The target was aspartate kinase from Chthonomonas, possibly a single domain of it.

Target sequence: MHKVTADAITMDQATSPSSSEPSRARDVFYERERGVYALRILRDVAHAVVRFPKADSRTDAIQNLFNTVAKAGIPLFLIKLHRSSVTFALAGAYLDRAAEVLQTAGYDVSTRRDLAMVTVVASSMREMAGIMVDIADALYEAGARIYEAGDSHDTVQCLIEADRVPAAIEQLCKVFHLDKSAIHEEHLPIQELPS

Starting minibinder: GIEEDIEALKTFFKKLSGFKNEKAQQIIALFSSFFQRFLKMESDDGYFSLKDFKEEFFGNPENMKKFIKSLKKRLDPEELKEMLKIIKEFLSQ

Predicted starting complex, target first:
Amino acid sequence: MHKVTADAITMDQATSPSSSEPSRARDVFYERERGVYALRILRDVAHAVVRFPKADSRTDAIQNLFNTVAKAGIPLFLIKLHRSSVTFALAGAYLDRAAEVLQTAGYDVSTRRDLAMVTVVASSMREMAGIMVDIADALYEAGARIYEAGDSHDTVQCLIEADRVPAAIEQLCKVFHLDKSAIHEEHLPIQELPS
Amino acid sequence: GIEEDIEALKTFFKKLSGFKNEKAQQIIALFSSFFQRFLKMESDDGYFSLKDFKEEFFGNPENMKKFIKSLKKRLDPEELKEMLKIIKEFLSQ
């Protein structure tokens, strides 16, 4: 399915060719078990669950949903297609407009605001299973529910409640032995929409 | 063949996704995301091996131990028994 209208910050970067490099990092860091070196924090994120109208075919409902959002100029990311719904994340600034245009188009829309995306950045994919367990456990200890998960080239993205971000950072830094210099704030470009 | 291996992997994640335990579904969601990415990479190369997936996911005994320990935090004993049965059946293929 499409990354339609989404100038998604992560979805177009799924590649893995870098493992063919000389592996000098692996030779030098043979005690390195995780490869996690950074956290990226994207704030003011919202989540939507958009349920298809009963009368529409699934194909038509999906097409119309993305056409509606694209026509409104709303970037989406973390897009997941389900049997009878689509879920996605977006900048919080777009949430009310997205809900309005989709509800007007006949969709049942459930939303949640005040989320953040925490992205864990790793240099090695060979230990991804262990990294994923460590992420899940760190977020569990932080009391952070994961609303969506995604991954790209060398990242794992977790959508969590914004008020859990400080605890999540603390637990992730503890698990991956990161200091404050590894934490980076991100911003989505937000285009002003015609009113 | 590749088709049987893909079907086995789909069956595995379908069984895991059937659990109604929200805490367990959080860790399953992360692994499901990795599964989709792994399958896409192997499909682009025209090759997929269940053996390679098992090595990537469970090839490090310490990662398996971590995974089981994490499940114990999230599942009651009956749920854990069922989950371990699913994992054992998958690994025995």

All structures, and the effect of each mutation on binding, were computed rather than measured.

The first mutant was I27->S/L30->S/F34->L/R37->Y, and relative to the starting design, predicted binding deteriorated sharply. All four positions lay on the binder's second helix. I27, L30 and F34 had covered a hydrophobic patch formed by target M128, M132, V133 and A136, while R37 had made a salt bridge with target D151 and a hydrogen bond to the backbone of target S152. The mutant could not be placed reliably on the target. Two serines facing a greasy surface, together with the loss of a charge pair, were plausible causes, but their shares could not be separated. The starting design was retained.

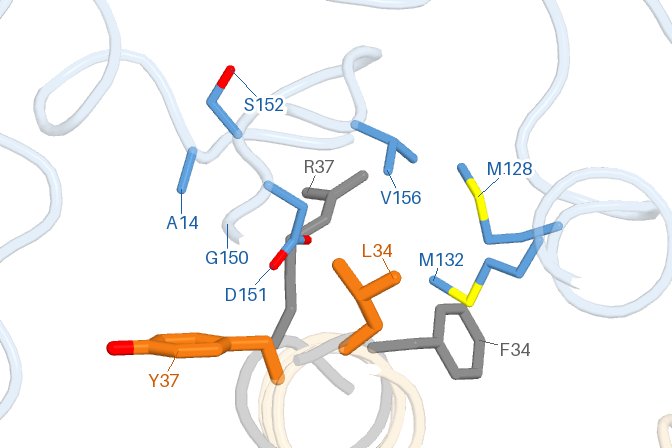
R37->Y and F34->L laid onto the earlier pose near target M128, M132, D151 and S152, with old side chains in gray, new ones in orange and target residues in blue. Here and below, any dashes link polar atoms that lie close in one sampled model; the text goes by what most predictions agree on, which may be fewer bonds.

Looking at S33->N, the computed verdict on binding was favorable. The serine, also on the second helix, had hydrogen-bonded to target D151. The binder shifted, and the asparagine bonded to target K80 instead. An amide reaches farther than a hydroxyl and can both donate and accept hydrogen bonds, which probably suited a spot with a lysine and an aspartate nearby. This became the best design so far.

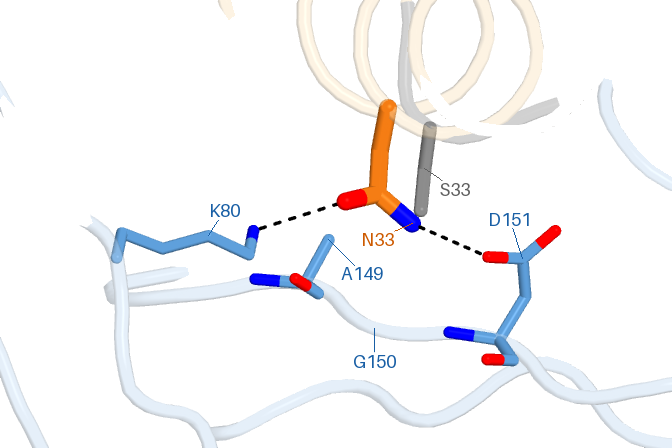
S33->N with target K80, A149, G150 and D151.

As I read the prediction, F31->V was a large loss for binding. The phenylalanine had rested against target A129, M132 and V133, in the middle of the hydrophobic patch, and with valine there was no dependable pose. Valine is hydrophobic too, but it is much shorter and less at home in a helix, so it probably left a gap where the ring had been. Because this mutation came alone, it showed how heavily the modelled interface relied on F31, which stayed.

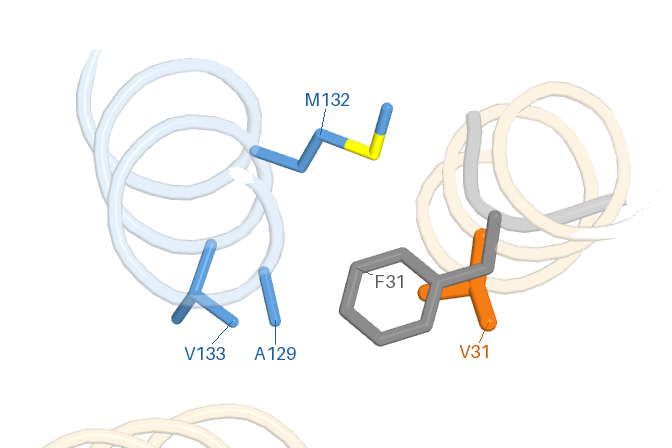
F31->V laid onto the earlier pose, with target A129, M132 and V133.

The N33->E/R37->N/E56->Y/K66->L mutant was expected to leave the binder far less able to bind the target. It replaced the asparagine that bonded to target K80 and removed two salt bridges, from binder R37 to target D151 and from K66, on the binder's fourth helix, to target D134. E56, on the third helix, had only grazed target M125 and A129. No convincing complex emerged. Removing two positive charges and placing a glutamate near D151 may have suited these acidic target residues poorly, although no single mutation could be blamed. None was kept.

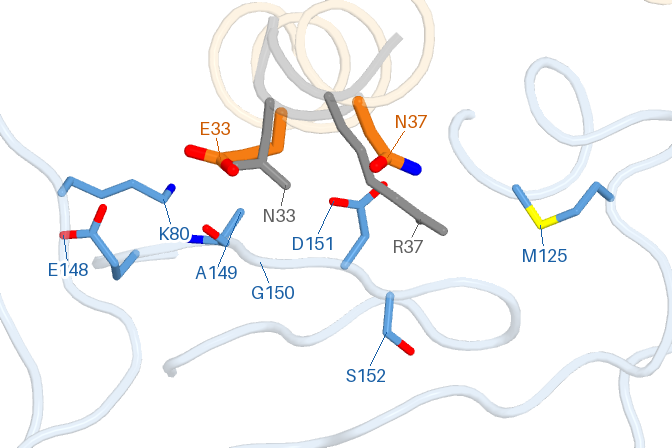
N33->E and R37->N laid onto the earlier pose, with target K80, E148, D151 and S152.

With Q26->N, predicted binding improved over the best design so far. The glutamine had simply leaned on target R145 and I146. The asparagine, one methylene shorter, also touched target A136 and hydrogen-bonded to the backbone of target A144 and I146. The binder moved, bringing its Q25 against target R145 and its A29 against target I146, while giving up, among other contacts, the salt bridge from its E22 to target R145. The shorter amide apparently fitted the exposed backbone of this loop well enough to outweigh those losses, and it was carried forward.

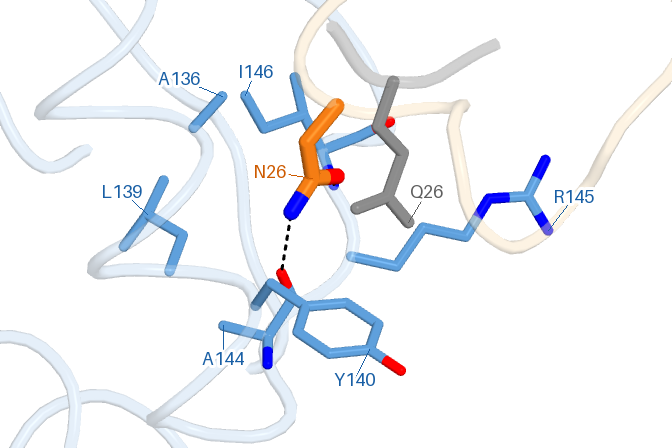
Q26->N with target A136, A144, R145 and I146.

For F13->V/K23->R/S43->E/F67->L, the predicted verdict was favorable. Binder positions 13 and 43 had no lasting contact with the target before or after. On the fourth helix, L67 lay against target V133 just as the phenylalanine had. The clearest change was at position 23 on the second helix, where lysine had hardly reached target Y140 but arginine packed against it and formed a hydrogen bond. A flat guanidinium group is a good partner for tyrosine, making this a likely contributor, though it was never tested alone. All four mutations were kept.

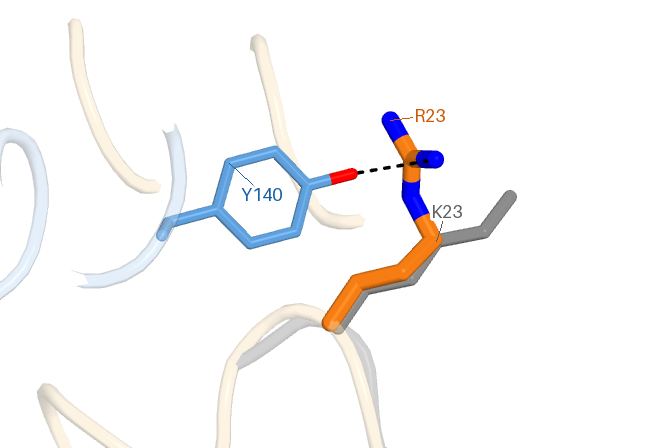
K23->R beside target Y140, with the old binder laid onto the new pose.

The way I read the model, R23->I/D45->Y/K66->Y/R74->K was a heavy loss for binding. I23 touched target D137 and Y140 but could not keep the hydrogen bond. Y66 only brushed target R34 and D134, whereas the lysine had lain along target G130 and V133 and paired with D134. On the fourth helix, K74 kept a salt bridge to target E141 but lost the one to target D137, and position 45 stayed away from the interface. The binder shifted, losing the contacts of its I27 with target A136 and its F31 with target V133. Weakening the polar rim may thus have unsettled the hydrophobic center. The mutant was discarded.

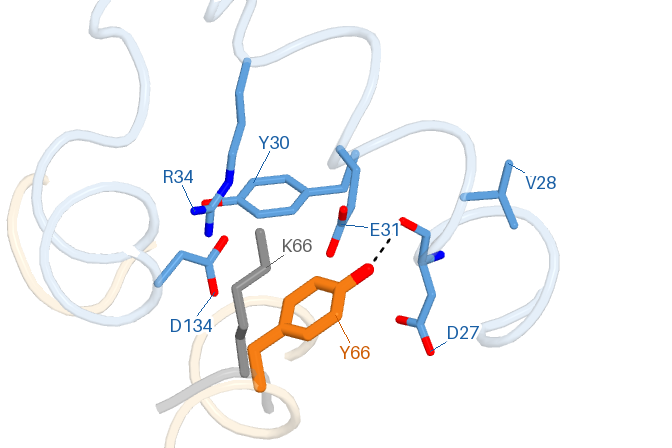
K66->Y near target R34 and D134, with the old binder laid onto the new pose.

The S17->K/F34->R/Q36->E mutant was predicted to leave the binder better able to bind the target. K17 just reached target H82, and position 36 made no persistent contact in either form. Binder R34 kept the phenylalanine's packing against target M128 and M132 and added a salt bridge to target D151. Arginine seemed well matched to this boundary, since its aliphatic stem could cover the methionines while its tip reached the acid. Binder F31 also regained contact with target A129. The credit could not be assigned to one mutation, and all three passed into the best design so far.

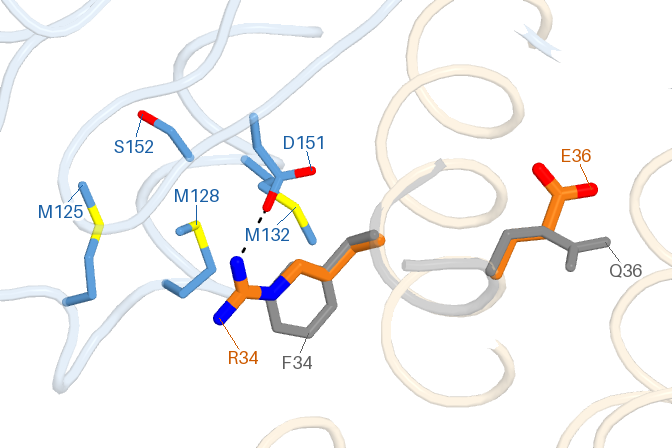
F34->R and Q36->E with target M128, M132, D151 and S152.

After K73->R, predicted binding remained essentially unchanged. The lysine, on the fourth helix, had formed salt bridges with target D137 and E141, whereas the arginine held no stable contact. Binder Q25 also lost its hydrogen bond to the backbone of target I146. Exposed charge pairs compete with water and often contribute little, which may be why the loss went unnoticed. The lysine was retained.

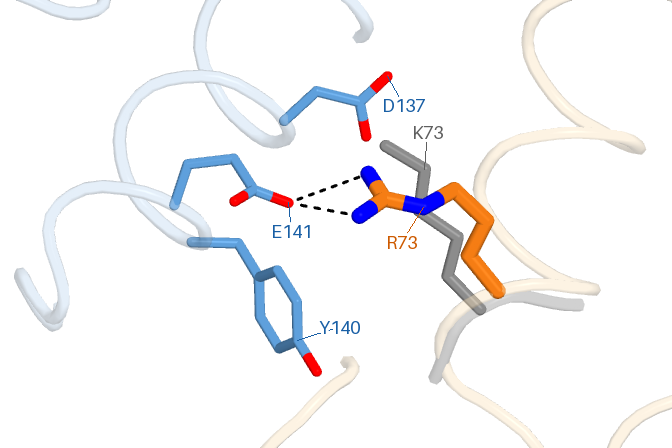
K73->R with target D137, Y140 and E141.

Looking at R74->L, the computed verdict on binding was neutral. The arginine had bonded to the backbone of target A136, paired with target D137 and packed against target Y140. Leucine preserved only the packing, and binder Q25 lost its hold on target R145 and I146. Covering the tyrosine was apparently enough here, which also suggested that losing the D137 salt bridge had not by itself sunk the earlier mutant containing K74. R74 stayed.

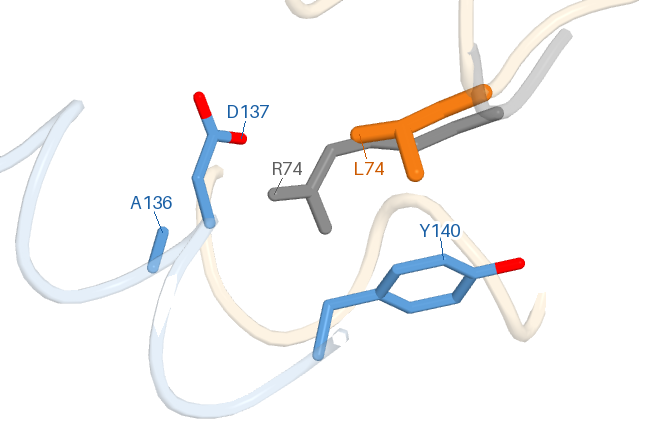
R74->L with target A136, D137 and Y140.

The way I see it, E78->K was a non-event for predicted binding. This position on the binder's fifth helix did not engage the target with either charge, so the reversal had little to act on. It was not adopted.

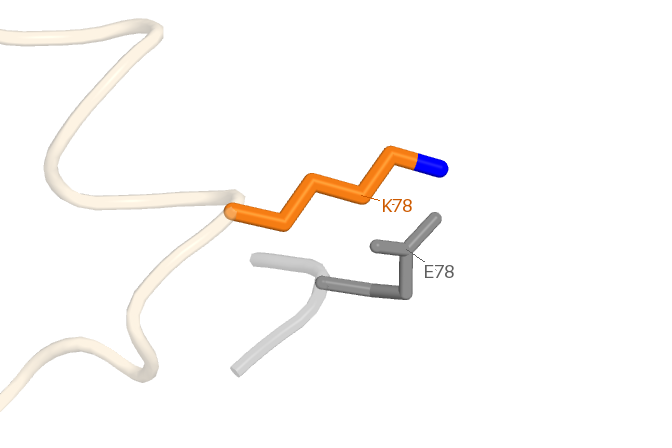
E78->K, with no target residue close enough to be drawn.

The Y47->K/F57->A/N60->Y mutant was expected to leave the binder less able to bind the target. Loop position 47 made no regular contact before or after. F57, on the third helix, had packed against target M132, while alanine only skimmed target A129. N60, in the following loop, had hydrogen-bonded to target E127, while tyrosine scarcely touched target R126. The pose shifted as well. Uncovering part of the methionine and losing the hydrogen bond could each have contributed, and the mutations were dropped.

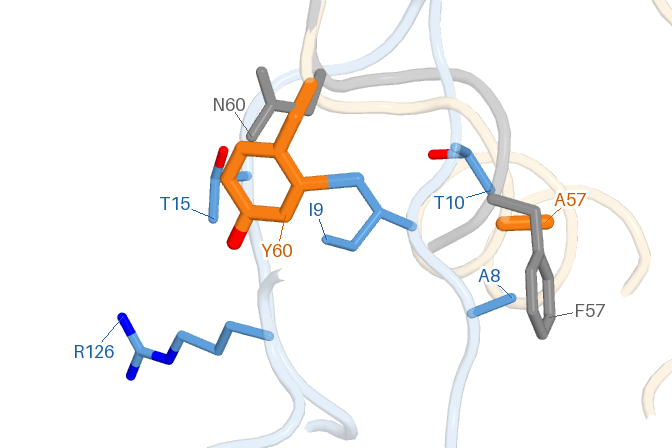
F57->A and N60->Y with target T10, T15 and R126, the old binder laid onto the new pose.

With I27->L/F31->Y/N33->S, predicted binding deteriorated relative to the best design so far. L27 kept the contact with target A136 and added target V133. Y31 still covered target M132 and V133 but no longer met target A129. N33 had by now bridged target K80 and D151 while lying against target A149 and G150, and serine kept only A149, bonding to its backbone. That loss agreed with the earlier gain from S33->N, although a tyrosine hydroxyl on the hydrophobic patch may also have cost something. None of the three was kept.

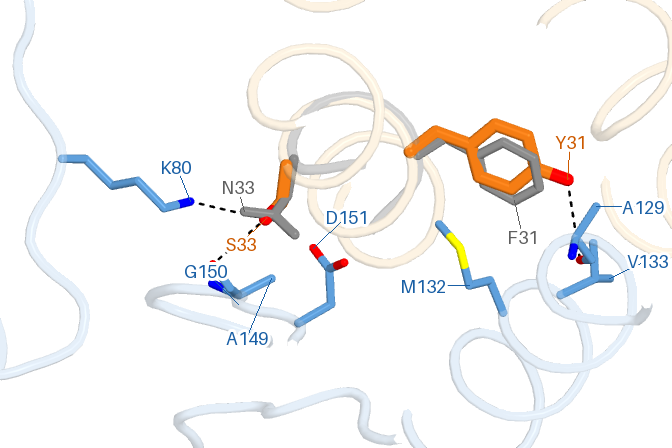
N33->S and F31->Y with target K80, A129, M132, V133 and D151.

For E22->I/N26->L/K73->P/R74->M, the predicted verdict was strongly unfavorable. The model found no trustworthy pose. Binder E22 had barely met target R145, and the salt bridges of binder K73 and R74 had each proved dispensable. Suspicion therefore fell on L26, whose side chain could not hydrogen-bond to the backbone of target A144 and I146, and on P73, which could have disrupted the fourth helix. Neither was tested alone, and the mutant was set aside.

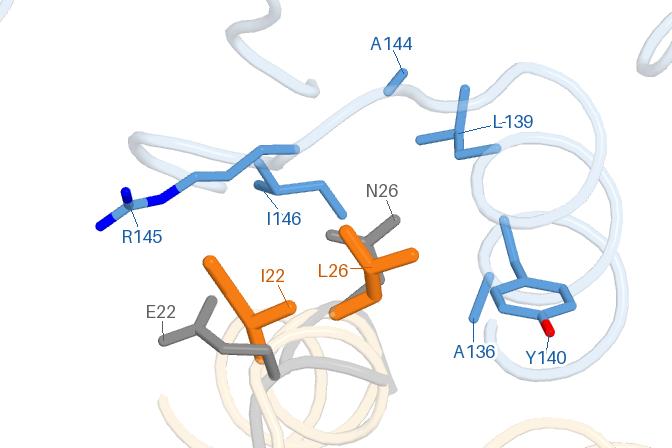
N26->L and E22->I with target A136, A144, R145 and I146.

As I read the prediction, E89->D made no real difference to binding. Neither acid, on the fifth helix, had a steady partner on the target. Binder N63 picked up a contact with target G130 to no apparent benefit, and E89 was retained.

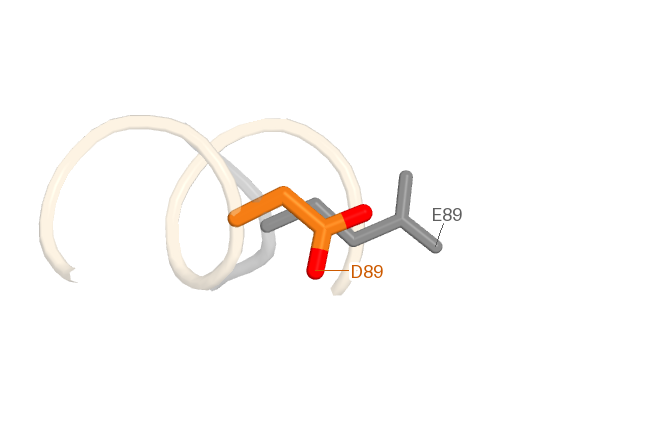
E89->D, with no target residue near enough to be shown.

The best design overall was the one produced by S17->K/F34->R/Q36->E, which also carried S33->N, Q26->N and F13->V/K23->R/S43->E/F67->L. Its interface was modelled with confidence, and it was predicted to bind far better than the starting design.

Final sequence: GIEEDIEALKTFVKKLKGFKNERAQNIIALFSNRFERFLKMEEDDGYFSLKDFKEEFFGNPENMKKLIKSLKKRLDPEELKEMLKIIKEFLSQ

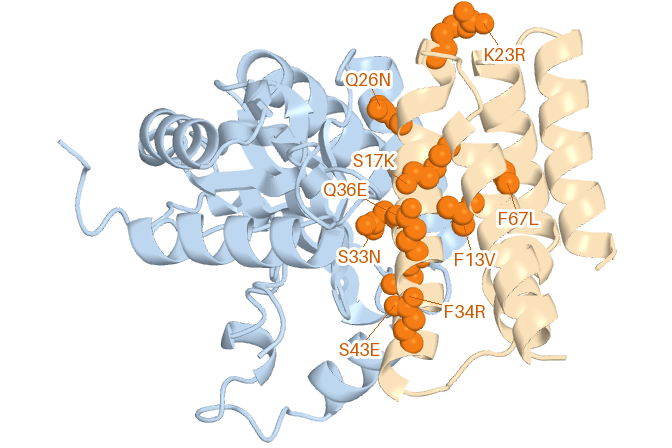
The final complex, with the target in pale blue, the binder in pale orange and side chains that differ from the start as orange spheres.

The predictions favored a binder that covered the target's helical patch around M132, V133 and A136 with hydrophobic side chains: I27, L30 and especially the ring of F31, supported by F57 and L67. Beside this center they favored asparagine at binder position 26, for the backbone of target A144 and I146, and at 33, between target K80 and D151. These were the two gains established by single mutations.

Around the rim, with less certainty because the mutations came in groups, they favored binder R34 and R37 toward target D151, K66 toward target D134, R23 against target Y140 and N60 toward target E127. Binder positions 73 and 74 each tolerated losing their salt bridges, and the changes at 78 and 89 did not matter. The predictions argued against shrinking F31 and, more tentatively, against making the center polar, replacing the two asparagines, stripping several positive charges from the rim or putting proline in the fourth helix.